# Mutating a minibinder against a globin-sensor protein

The target is a globin-sensor domain-containing protein from a Planctomycetota bacterium.

Target sequence: MDQLSPKARFDALASVLQFQSAQVDSIRHSINHLLKEVSELVRMVNEAMKSEHAAAVVGDLGGEAREKMQSLLASFIMRTINCNYDEEFCNYAVEVSHADDVPPRLFSMGLTLALDFVAQTLPGQVEDRERLTDMLSAWNRLTSILRELTRK

Starting binder: SIEEIKQAILAIIDVELEKLLKKVKKLGKEGYTQKEIEDMLKFLSDLFKALADNDMFSESVYTKILKLLFILDSW

All structures and outcomes here are computed predictions, unverified by measurement.

## L66Y

Categorise L66Y: affinity-enhancing, affinity-reducing or affinity-neutral?

Result: Predicted to be strongly affinity-reducing. Binder Leu66, on helix 3, rests against target Ala74, Ile77 and Met78. With tyrosine, the binder cannot be placed reliably, perhaps because the bulky, polar-tipped ring does not fit this hydrophobic patch.

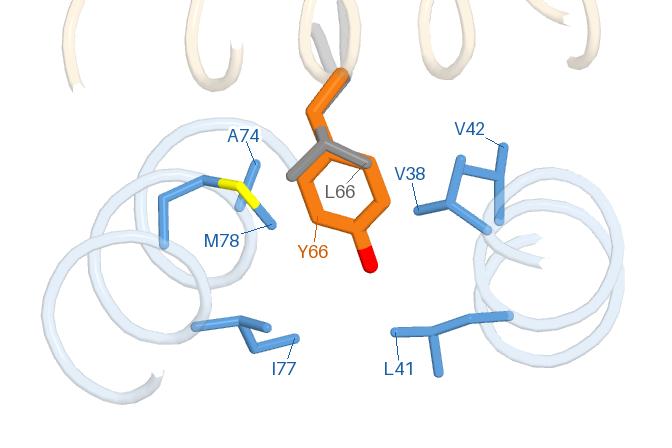
L66Y, with the old side chain gray, the new one orange, and target residues including Ala74, Ile77 and Met78 blue. The close-ups each come from a single predicted structure, whose polar contacts are dashed; only those that persist from model to model count as bonds in the text.

## S45G

Is the S45G variant going to bind the target worse?

Result: No, about equally in the prediction. Helix 2 gives up the hydrogen bond from its Ser45 to target Ser39, which therefore seems dispensable. The starting binder remains the incumbent.

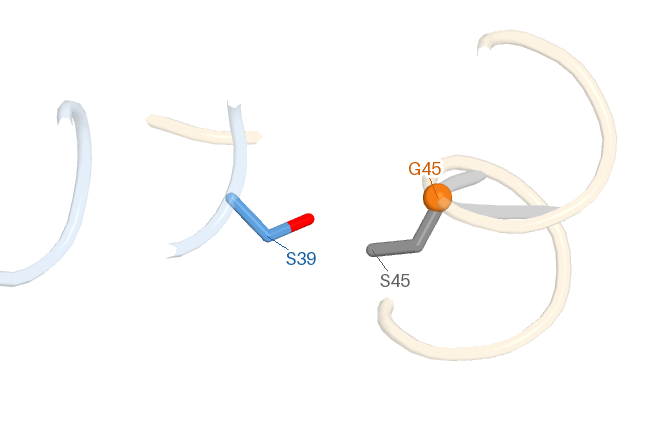
S45G beside target Ser39.

## K67E

Could K67E cost the binder some of its grip?

Result: No, the modelled grip tightens, and this variant becomes the incumbent. Both side chains touch and hydrogen-bond to target Ser71, so that contact does not explain the gain. Along helix 3, binder Thr63 gains packing against target Ala74, and binder Phe70 against target Ile77, while a backbone hydrogen bond between binder Ser74 and target Lys50 disappears.

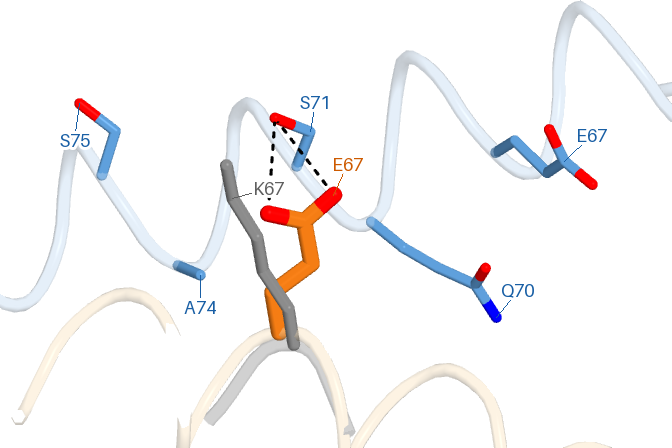
K67E near target Gln70, Ser71 and Ala74.

## A52V

Is A52V affinity-enhancing, affinity-reducing or affinity-neutral?

Result: Affinity-enhancing as computed, and carried forward. On binder helix 2, alanine touches only target Leu35, whereas valine also reaches Asn32 and Lys36. Its extra methyl groups probably fill spare room, although binder Thr63 loses contact with target Met78.

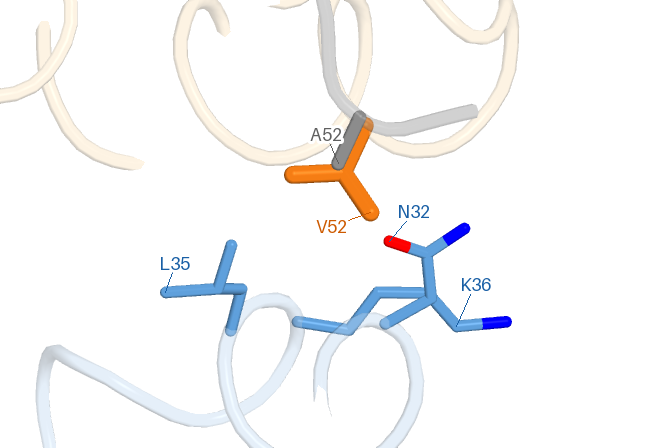
A52V with target Asn32, Leu35 and Lys36.

## S74P

Will the S74P variant bind worse?

Result: Yes, predicted binding is far worse. The incumbent's Ser74 hydrogen-bonds to target Gln70, but proline finds no lasting contact, and contacts elsewhere with target Ser39, Gln70 and Leu73 vanish. Lacking a backbone amide hydrogen, proline may distort the end of helix 3.

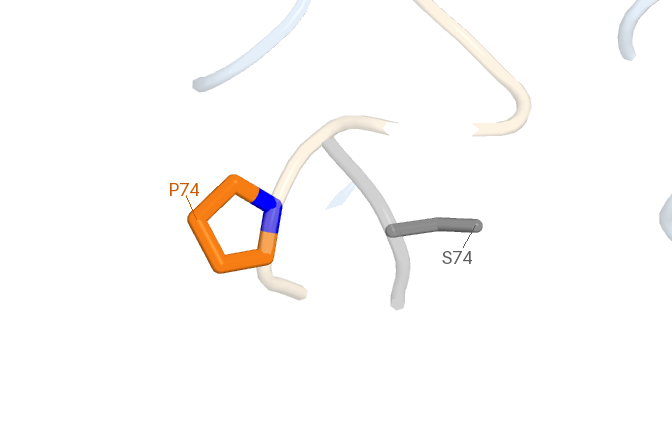
S74P, with the old binder superimposed on the new pose.

## S74Q

Could S74Q loosen the binder's grip?

Result: Yes, the modelled grip loosens. Glutamine trades the hydrogen bond to target Gln70 for one to Arg66, and lies against target Asn46 and Arg66. Binder Ile71 also leaves target Gln70. The new contacts apparently do not repay these losses.

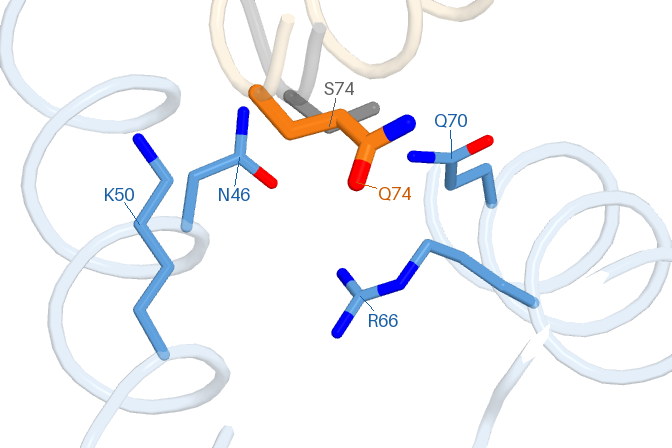
S74Q among target Asn46, Arg66 and Gln70.

## L66I

Categorise L66I: does it enhance affinity, reduce it or leave it alone?

Result: It enhances predicted affinity and joins the incumbent. Isoleucine keeps leucine's contacts with target Ala74, Ile77 and Met78 and adds Val38. The two residues are equal in size, so branching nearer the backbone probably suits this hydrophobic patch better.

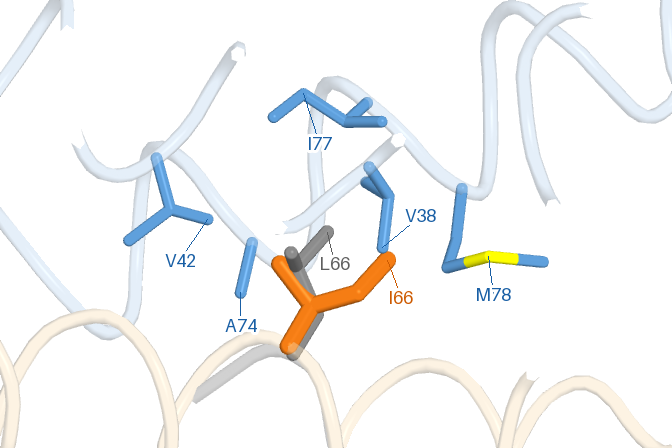
L66I against target Val38, Ala74, Ile77 and Met78.

## L69W

Is the L69W variant going to bind worse?

Result: Yes, it is expected to bind worse. Leu69, on binder helix 3, touches target Val42, and tryptophan extends to Val38 and Ser39 too. The large ring may crowd helix 2, whose Ser45 loses its hydrogen bond to target Ser39 and whose Val52 leaves target Asn32.

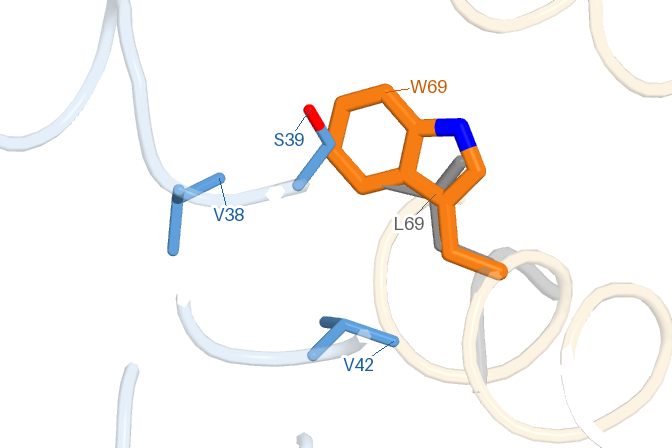
L69W near target Val38, Ser39 and Val42.

## F70E

Might F70E cost the binder some grip?

Result: Yes, the predicted grip loosens sharply. Phe70, on binder helix 3, nestles among target Val42, Val45, Gln70, Leu73 and Ile77, with backbone hydrogen bonds to Asn46 and Gln70. Glutamate yields no trustworthy binding arrangement, plausibly because it replaces a ring with a charge in a largely nonpolar pocket.

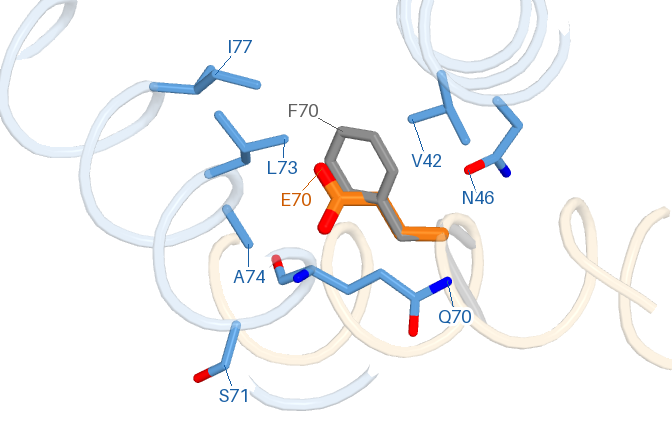
F70E overlaid on the earlier design's pose, near target Val42, Leu73 and Ile77.

## V52H

Which describes V52H: affinity-enhancing, affinity-reducing or affinity-neutral?

Result: Strongly affinity-reducing in the model. The incumbent's Val52 touches target Asn32 and Lys36. Histidine instead contacts Asn32 and Leu35, hydrogen-bonding to the former. However, binder Asp53 loses its salt bridge to target Lys36, and binder Ile66 leaves target Ile77, suggesting that the ring displaces useful contacts.

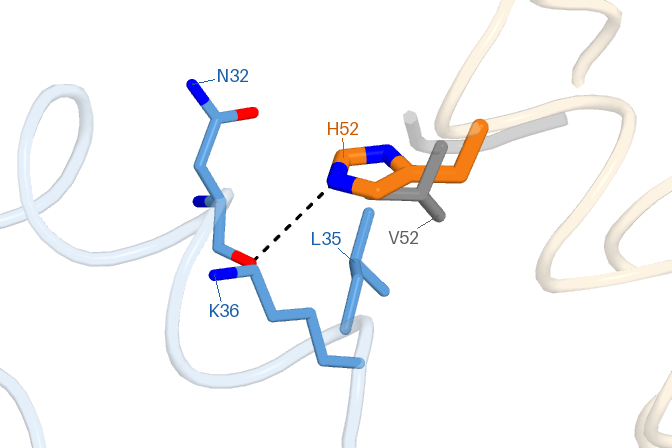
V52H beside target Asn32, Leu35 and Lys36.

## F48M

Will the F48M variant bind the target worse?

Result: No, it is predicted to bind better and becomes the incumbent. Phe48, on binder helix 2, touches target Leu35 and Val38, while methionine keeps only Val38. The contacts do not explain the gain, though a flexible chain may settle more easily than a rigid ring.

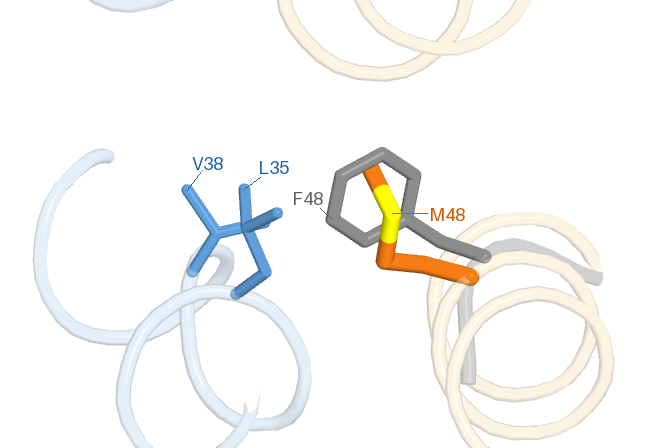
F48M with target Leu35 and Val38.

## F70N

Could F70N weaken the binder's hold?

Result: Yes, the computed hold weakens greatly, and the binder has no dependable placement. Asparagine is uncharged, so the problem it shares with glutamate is probably the loss of phenylalanine's hydrophobic bulk against target Val42, Val45, Leu73 and Ile77.

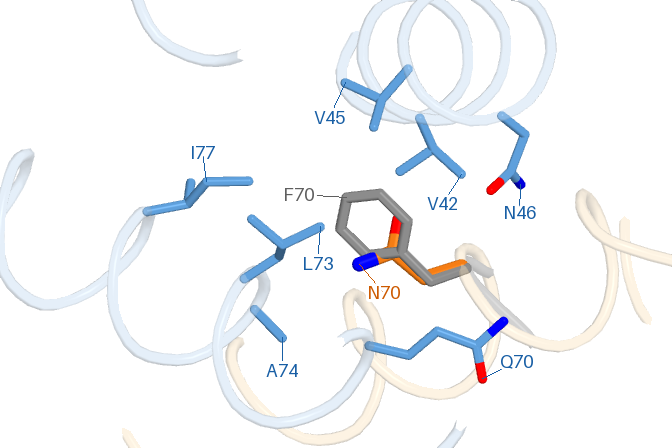
F70N overlaid on the earlier design's pose, near target Val42, Val45, Leu73 and Ile77.

## K49T

Categorise K49T: affinity-enhancing, affinity-reducing or affinity-neutral?

Result: Predicted to be affinity-neutral, so the incumbent stands. At this helix 2 position, both lysine and threonine lean on target Lys36, a contact that seems to need neither length nor charge.

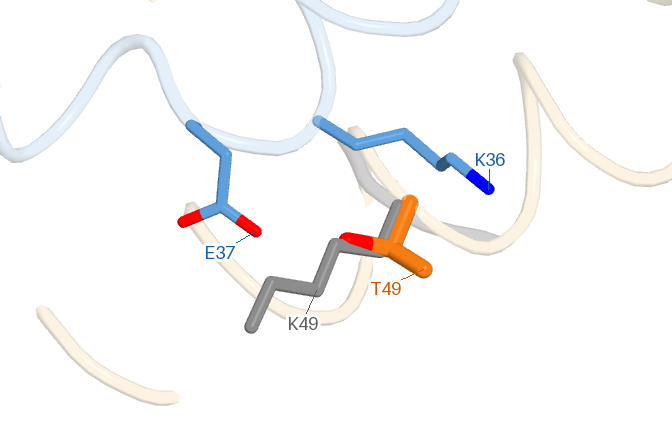
K49T beside target Lys36 and Glu37.

## S74Y

Is the S74Y variant going to bind worse?

Result: No, modelled binding is about equal, and serine stays. Tyrosine lies against target Asn46, Lys50 and Arg66, with a backbone hydrogen bond to Lys50, while binder Glu67 regains a hydrogen bond to target Ser71. As with glutamine, binder positions 74 and 71 lose target Gln70, but here the gains appear to compensate.

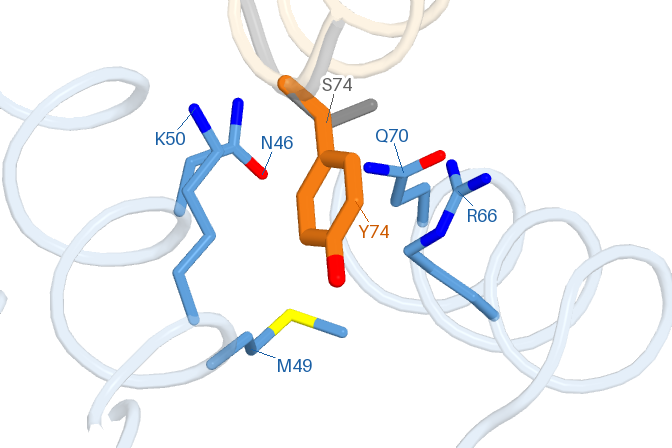
S74Y among target Asn46, Lys50, Arg66 and Gln70.

## Y62H

Could Y62H cost the binder some grip?

Result: No, the predicted grip stays much as before, and tyrosine is retained. From helix 3, either ring covers target Leu35 and Met78, which may be all this position needs. Binder Glu59 loses contact with target Met78 at little apparent cost.

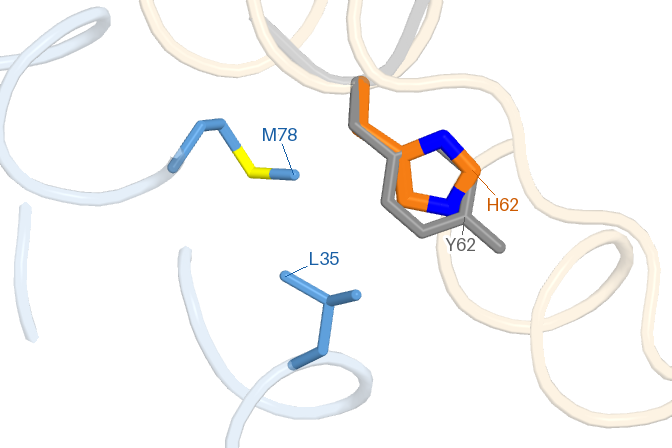
Y62H against target Leu35 and Met78.

## E67Q

Is E67Q affinity-enhancing, affinity-reducing or affinity-neutral?

Result: Affinity-neutral as computed, leaving glutamate in place. Both residues rest against target Ser71. Negative charge thus seems unnecessary, and the K67E gain may have come from removing lysine.

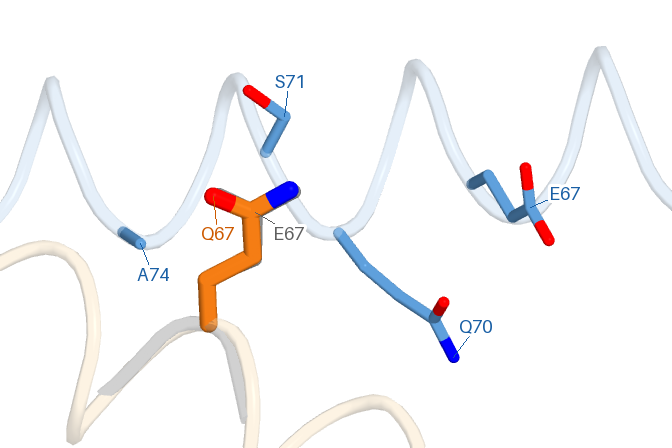
E67Q near target Gln70, Ser71 and Ala74.

## F48M/A52V/L66I/K67E

The best design carries F48M/A52V/L66I/K67E. It is predicted to bind far better than the starting binder, with a confidently modelled interface.

Final binder: SIEEIKQAILAIIDVELEKLLKKVKKLGKEGYTQKEIEDMLKFLSDLMKALVDNDMFSESVYTKIIELLFILDSW

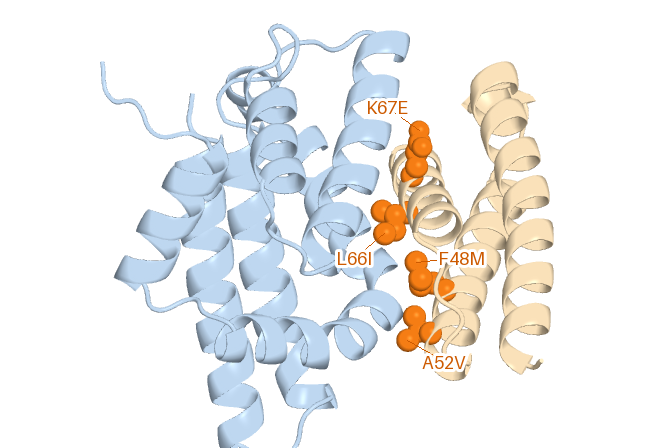
The final complex, with the target pale blue, the binder pale orange and the mutated side chains as orange spheres.

## What this target wants

The predictions favor a closely fitted hydrophobic core on binder helix 3: phenylalanine at 70 against target Val42, Val45, Leu73 and Ile77, isoleucine at 66 against target Val38, Ala74, Ile77 and Met78, and leucine at 69. On helix 2 they favor methionine at 48 and compact valine at 52, beside the salt bridge from binder Asp53 to target Lys36. Binder position 67 suits glutamate or glutamine, while 45, 49 and 62 tolerate the substitutions tried.

They disfavor polar replacements for binder Phe70, bulky rings at 52, 66 and 69, lysine at 67, and proline or glutamine at 74. Extra contacts appear to help only when the new side chain fits without costing more valuable ones.